# Reading the Interface of a Minibinder for a Plant Leucine-Rich Repeat Protein

The target is a leucine-rich repeat-containing N-terminal plant-type domain-containing protein from flowering plants (Mesangiospermae). Its site lies mostly toward the C-terminal end of the sequence shown, where a short strand is flanked by loops and small helices.

Target sequence: MSHTATLFKLVSVSAQHWDGVIVTQADYQSLRAIKHEFIDFRGFLRSWNDSGYGVCSGGWAGIKCLKGQVIAIQLPWRGLGGRISEKIGQLQALRKLSLHDNVLGGPVPRSLGFLPNLRGIYLFNNRLSGSIPPSVALDP

The starting binder has 67 residues and three helices: MTKRERALWVYIAIELSIALPRGEVPEALARLREFARENGYSEEDFERLAGRVQRDIAEAQEEGRRR

Predicted structure:
């Protein structure tokens, strides 16, 4: 009973039943932050709506889920500007990040090095800069 | 893939992604190879992980040519 507020937040999200697909509140909020740091000149992310419905049901362009968790973000060749949000590292189930062939700038988030399930990273042909300190590689 | 191997793989993937549009891949690979050696990774592991990154990039570039 002492953690009712945390469970209430998750339960409130899950109280709306659809076909068994329940996006976690954490992943939804992380995607919101990620969208806000992109500059979407061509409107490809209009589907990433403010209500958060449909994240894992095929309603959000480039998003793939498994059991309510985001496992892939695939938005190559979209003309996206802005920068990659550090919140990308909050997507603990993420397996694939494909943002190649955009006009993204700024440093690559260090938080990518902490994603335990990541097995595909495609960031080439952007305007990214800076190196990420290899903090995980220095933790023997 | 172990946690230690993933860390190196991610680092290679990021550095090559930055180097590629600048024409600096050989220089980046040289720095990464030295980094791996200094941190106790075997040459075999480095070559395997770097090769994986390079194949992934090549495959994605091939898909883009059909656009």
């Amino acid at each position: 009973m002492s953690h009712t507020a945390t469970l209430f937040k998750l339960v409130s999200v899950s109280a709306q039943h659809w076909d068994g697909v329940i996006v976690t509140q954490a992943d939804y909020q992380s995607l919101r932050a990620i969208k806000h740091e992109f500059i979407d000149f061509r409107g490809f992310l209009r589907s990433w709506n403010d209500s958060g419905y449909g994240v894992c049901s095929g309603g959000w362009a480039g998003i793939k889920c498994l059991k309510g968790q985001v496992i892939a973000i695939q938005l190559p060749w979209r003309g996206l500007g802005g920068r990659i949000s550090e919140k990308i590292g909050q997507l603990q189930a993420l397996r694939k990040l494909s943002l190649h062939d955009n006009v993204l700038g700024g440093p690559v988030p260090r938080s990518l090095g902490f994603l335990p399930n990541l097995r595909g990273i495609y960031l080439f042909n952007n305007r990214l800069s800076g190196s990420i300190p290899p903090s995980v590689a220095l933790d023997p | 893939m172990t946690k230690r191997e993933r860390a190196l793989w991610v680092y290679i993937a990021i550095e090559l992604s930055i180097a590629l549009p600048r024409g600096e891949v050989p220089e980046a690979l040289a720095r990464l190879r030295e980094f791996a050696r200094e941190n106790g990774y075997s040459e075999e592991d480095f070559e395997r992980l770097a090769g994986r990154v390079q194949r992934d990039i090549a495959e994605a570039q091939e898909e883009g040519r059909r656009r």

All structures and binding effects here are computed rather than measured. Each mutant carries one substitution in the binder and is compared with the template, meaning the best design so far.

## Helix 1 and the target's strand

Problem: Sort R6N into one of three bins: predicted stronger binder, weaker binder, or no change.

Solution: Predicted weaker binder. In helix 1, R6 hydrogen-bonds to the backbone of target P116 and L118 and rests against P116. N6 only grazes target L115, probably because asparagine is too short to reach those backbone groups.

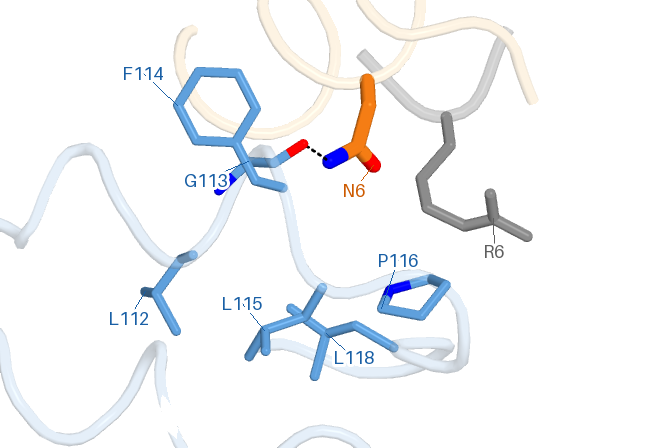
R6N near target L115, P116 and L118, with the old side chain in gray, the new one in orange and target residues in blue. Here and below, any dashes link polar atoms that lie close in one sampled model; the description keeps to bonds found in a majority of the models.

Problem: Hypothetically, would S17W make this binder worse at binding the target or better?

Solution: Far worse, by prediction. The small S17 of helix 1 lies against target L123 and F124. The tryptophan mutant cannot be placed reliably on the target, which suggests there is no room for so large a ring.

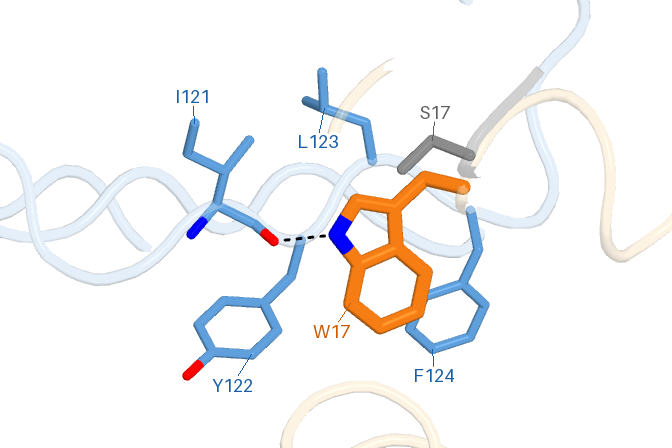
S17W with target Y122, L123 and F124.

Problem: Is predicted binding impaired by A13F?

Solution: Yes, severely. One helical turn earlier, A13 sits against I121 of the target's strand. With phenylalanine, the binding arrangement becomes uncertain. A rigid aromatic ring plausibly keeps the helix from settling onto the strand.

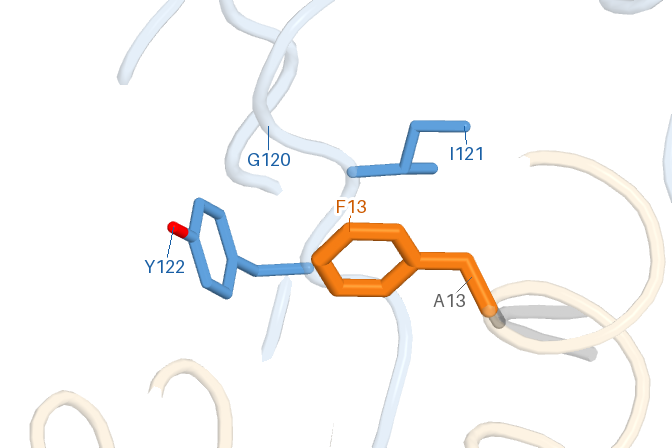
A13F beside target G120, I121 and Y122.

## The edges of the interface and helix 3

Problem: In your view, does R4K make the binder stick better to the target?

Solution: No, predicted binding stays roughly where it was. Neither side chain holds a lasting target contact from this spot early in helix 1, and the charge is conserved. Binder A60 loses touch with target H100 at no evident cost.

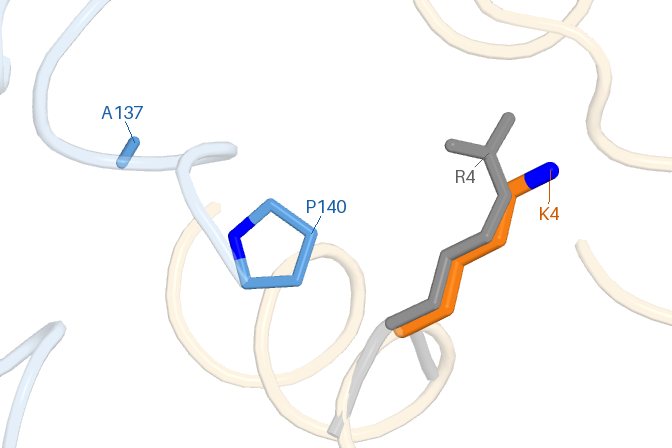
R4K with target A137 and P140.

Problem: Is G64A expected to be affinity-enhancing or affinity-reducing?

Solution: Expected to be neither. G64 in helix 3 only brushes target W77, whereas alanine sets a methyl group against the ring. The contact between binder A60 and target H100 again disappears. One small addition at the rim seems to count for little.

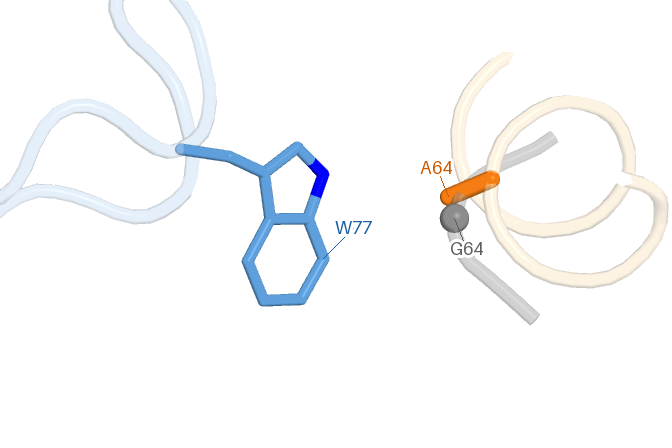
G64A next to target W77.

Problem: Where does I18W belong: predicted stronger binder, weaker binder, or no change?

Solution: Predicted much weaker binder. I18 in helix 1 lightly touches target V108, L128, S129 and G130. Tryptophan leaves the complex without a dependable model, so those light contacts probably do not signal a cavity large enough for it.

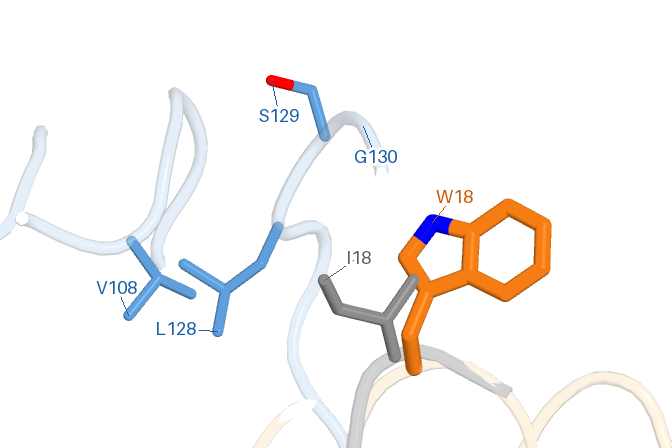
I18W among target V108, L128, S129 and G130.

Problem: Would D56Y be predicted to make binding worse or better?

Solution: Much worse. D56 in helix 3 leans on target Y122. Two tyrosines could stack in principle, but this mutant finds no convincing position on the target. Added bulk or the lost negative charge could be responsible.

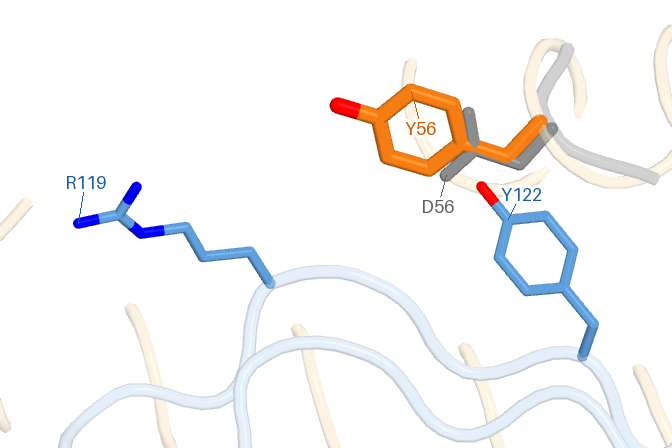
D56Y with target R119 and Y122.

## Helix 1 and the target's loops

Problem: Does P21R impair predicted binding?

Solution: Not at all; it's enhanced. P21 in helix 1 skims target N125 and N126, while R21 lies along target R127 despite their like charges. Binder V10 gains contacts with target L112 and G113, and binder I18 with G130, though binder A60 leaves H100.

Proline lacks the backbone NH that a helix uses for hydrogen bonding, so replacing it may let helix 1 seat better. P21R is carried into the template.

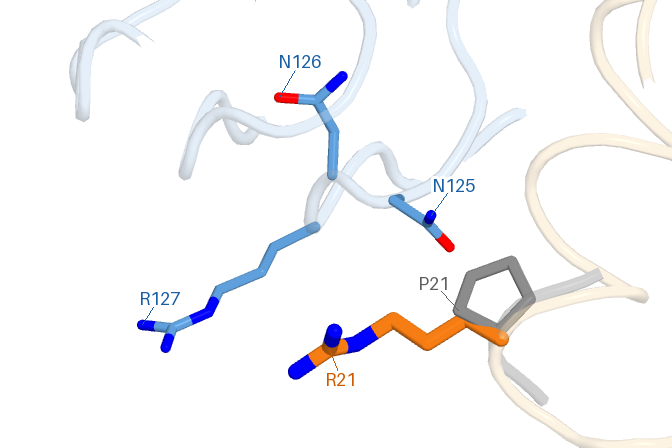
P21R with target N125, N126 and R127.

Problem: Would you say K3R helps the binder stick to the target?

Solution: No, modelled binding hardly moves. K3, early in helix 1, has no persistent partner in this template. R3 reaches target P140, while binder I18 loses target G130. One long, positive side chain appears to serve as well as the other.

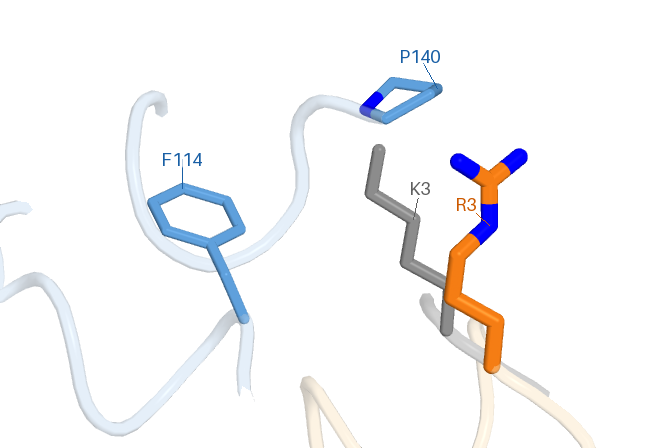
K3R with target F114 and P140.

Problem: Is R6S expected to enhance affinity or reduce it?

Solution: Expected to reduce it sharply. Serine replaces the arginine that hydrogen-bonds to the backbone of target P116 and L118, and no trustworthy arrangement emerges. Together with R6N, this suggests that a short polar group cannot match arginine's reach.

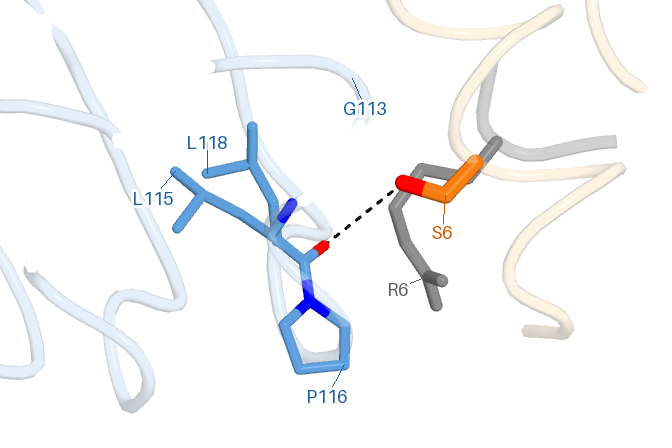
R6S near target L115, P116 and L118.

Problem: Classify E15Q as a predicted stronger binder, a weaker binder, or no change.

Solution: No appreciable change is predicted. In this template, E15 of helix 1 only just meets target G130 and S131. Glutamine's amide hydrogen-bonds to the G130 backbone, and binder Y11 gains target A137. A new hydrogen bond may yield little when it merely replaces one to water.

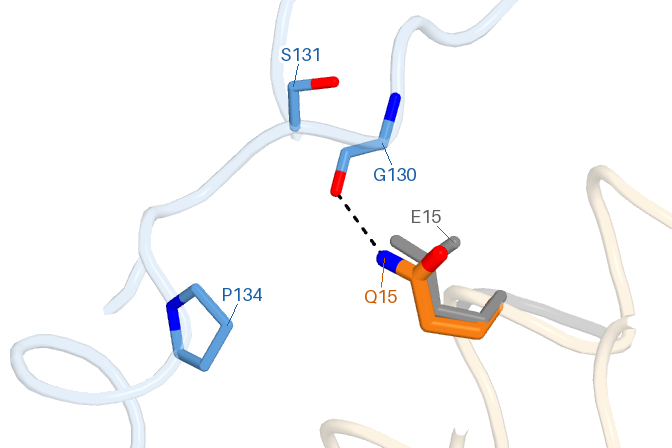
E15Q with target G130, S131 and P134.

Problem: Hypothetically, is the binder worse or better with A13N?

Solution: Predicted to be better. A13 has only a faint contact with target I121 in this template. N13 fits against that residue and hydrogen-bonds to its backbone. Binder V10 also gains I121, although binder S17 loses a hydrogen bond to the backbone of target F124.

A compact amide can pair with a strand's backbone as phenylalanine cannot, which may explain their opposite outcomes. A13N joins P21R in the template.

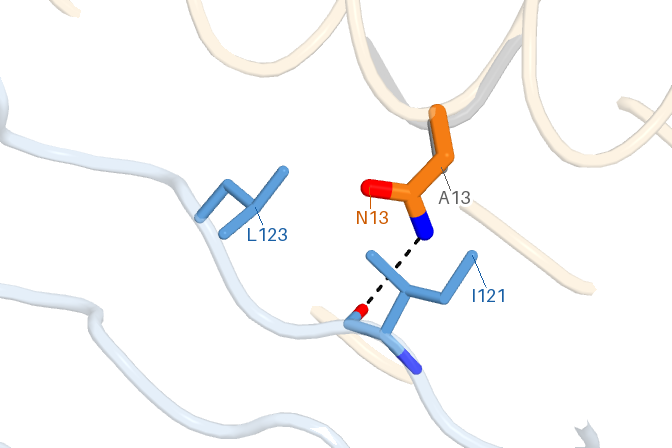
A13N beside target I121 and L123.

## The hydrophobic surfaces

Problem: Is modelled binding impaired by F35M?

Solution: No, it's preserved. F35 in helix 2 touches target P134, and the flexible methionine reaches both P134 and L138. Binder A7 and L8 also gain L138, and binder I14 gains S131, while binder I18 loses S129. The extra contacts bring no clear benefit, and either nonpolar side chain seems adequate.

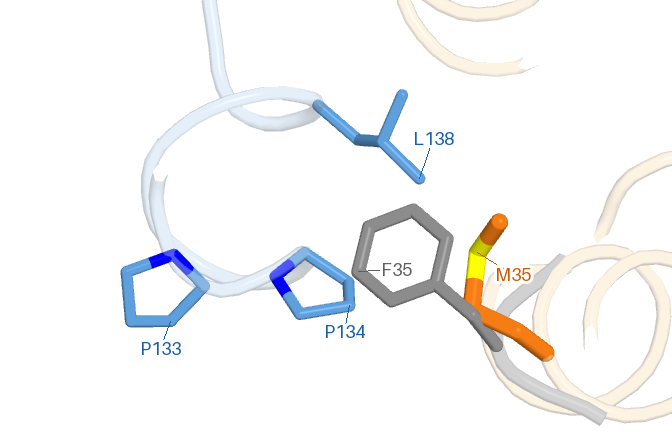
F35M with target P133, P134 and L138.

Problem: What is your view of Y11M: does it make the binder stick better?

Solution: No, it makes predicted binding worse. Y11 in helix 1 rests on target P133. M11 touches both I132 and P133, and binder E15 gains contact with I132, including a hydrogen bond to its backbone. These gains do not explain the decline, though an aromatic ring may suit this proline-rich stretch better.

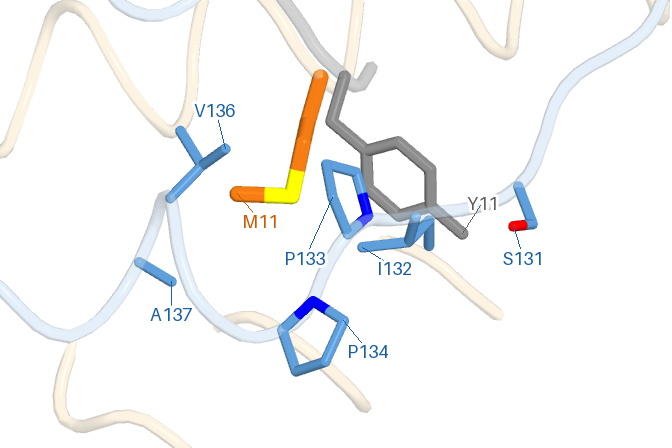
Y11M with target S131, I132, P133 and P134.

Problem: Should I57M be expected to enhance or reduce affinity?

Solution: Expected to enhance it. Both side chains meet target F124 from helix 3. Binder Y11 gains target S131, and binder R21 loses a hydrogen bond to the backbone of target N126. The contacts offer no clear explanation, but unbranched methionine may mold to the ring more easily. The template now carries P21R, A13N and I57M.

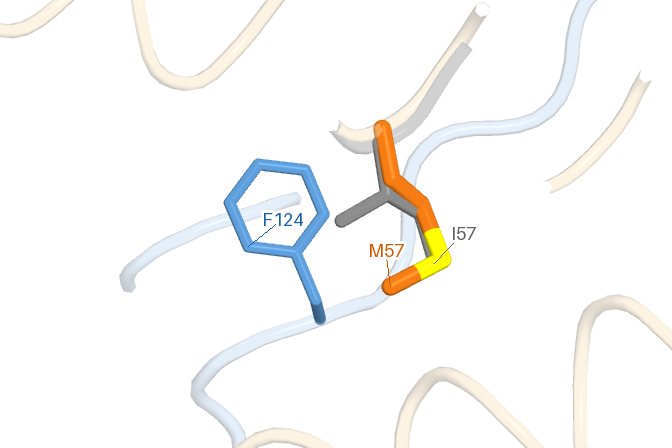
I57M next to target F124.

Problem: Which bin fits V10F: predicted stronger binder, weaker binder, or no change?

Solution: Predicted far weaker binder. From helix 1, valine and phenylalanine touch the same target residues, L112, G113 and I121. Binder R6 gains a hydrogen bond to the backbone of target L118, and binder Y11 loses S131. These shifts hardly account for the drop; the ring may overfill a space suited to valine.

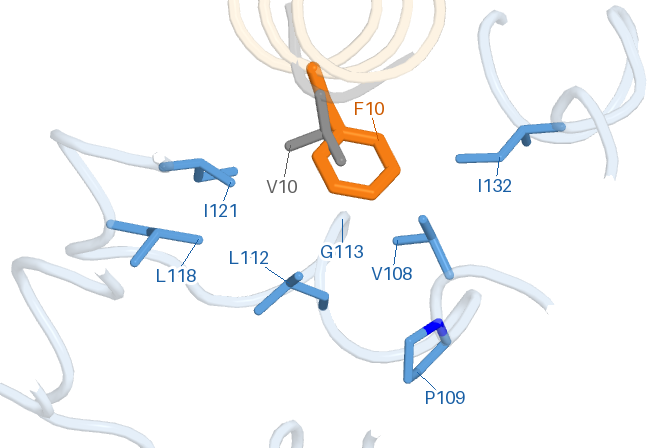
V10F among target V108, L112, G113, L118 and I121.

## Along the length of helix 1

Problem: On the current template, would E15Q make predicted binding worse or better?

Solution: Neither better nor worse. Here E15 touches target S131 and hydrogen-bonds to it, whereas Q15 only brushes G130 and S131. Having made little difference on two templates, the negative charge appears dispensable.

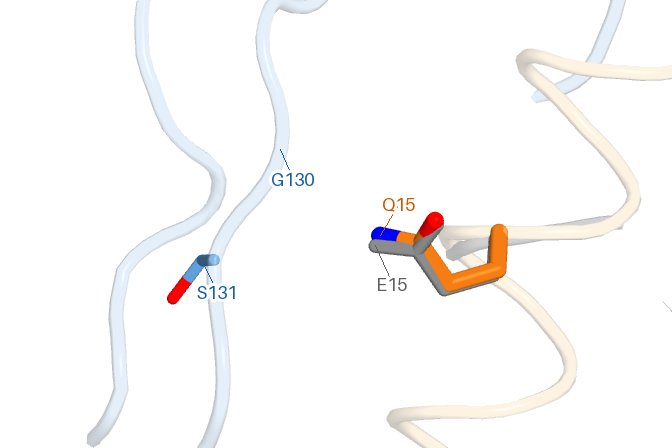
E15Q with target G130 and S131.

Problem: Does K3N impair predicted binding?

Solution: Yes, it is impaired. Neither K3 nor N3 keeps a stable target contact. Binder R21 regains its hydrogen bond to the backbone of target N126, and binder Y11 loses S131, which leaves the cause unclear.

Since arginine is tolerated, positive charge may help, and K3 does form a salt bridge with target D139 in the starting design. Asparagine is also less favorable within a helix.

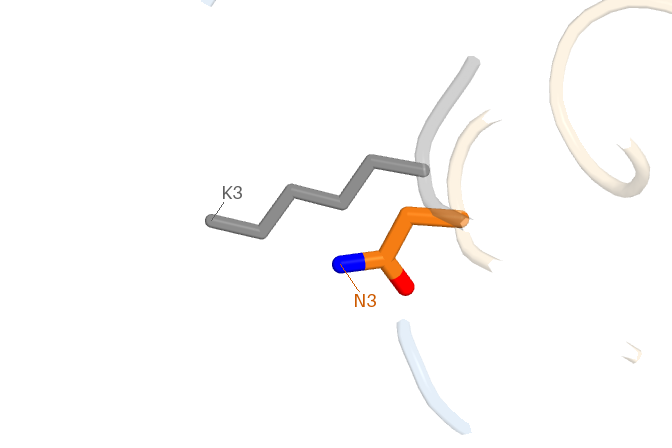
K3N, with no target residue close enough to be drawn.

Problem: In your judgment, does A7L make the binder stick better to the target?

Solution: No, predicted binding stays about level. A7 in helix 1 touches target V136, while leucine instead meets G113, F114 and A137. Binder R6 also gains target L115. There seems to be room for a larger side chain here, but no clear reward.

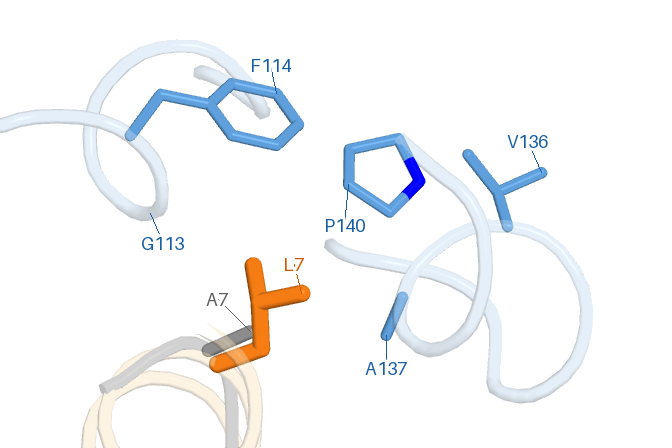
A7L with target G113, F114, V136 and A137.

## The whole interface

The best design combines A13N, P21R and I57M. It is predicted to bind far better than the starting design, and its interface is modelled with confidence.

Final sequence: MTKRERALWVYINIELSIALRRGEVPEALARLREFARENGYSEEDFERLAGRVQRDMAEAQEEGRRR

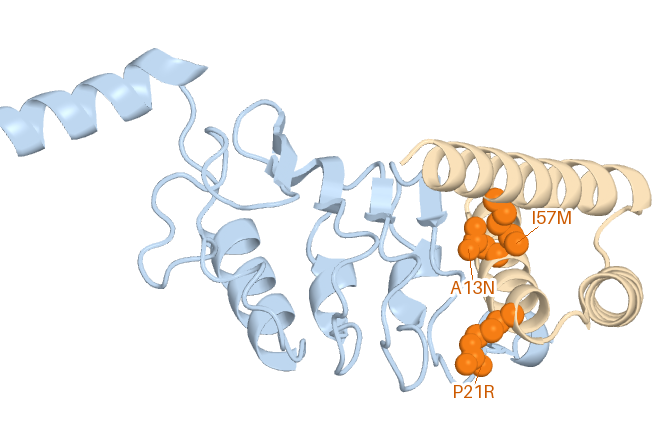
The whole final complex, with the target in pale blue, the binder in pale orange and the side chains that differ from the start as orange spheres.

## What this target wants from a binder

The predictions favor a helix laid closely along the target's strand and loops. Binder position 6 is best served by arginine, which reaches the backbone around target P116, and position 13 by asparagine, which hydrogen-bonds to the backbone of target I121. Compact V10 covers target L112, G113 and I121, while small S17 meets L123 and F124. Binder W9 and I14, never varied here, add nonpolar contacts.

The models also prefer tyrosine to methionine at binder position 11, arginine to proline at 21, and lysine or arginine to asparagine at 3. In helix 3, they favor methionine at 57 against target F124, with D56 kept beside target Y122. Positions 4, 7, 15, 35 and 64 accept the substitutions tried without a predicted gain.

The predictions argue against short polar residues at binder position 6 and, most consistently, against introducing large aromatic rings at 10, 13, 17, 18 and 56. They appear to reward side chains that fit the available space more than a simple increase in contacts.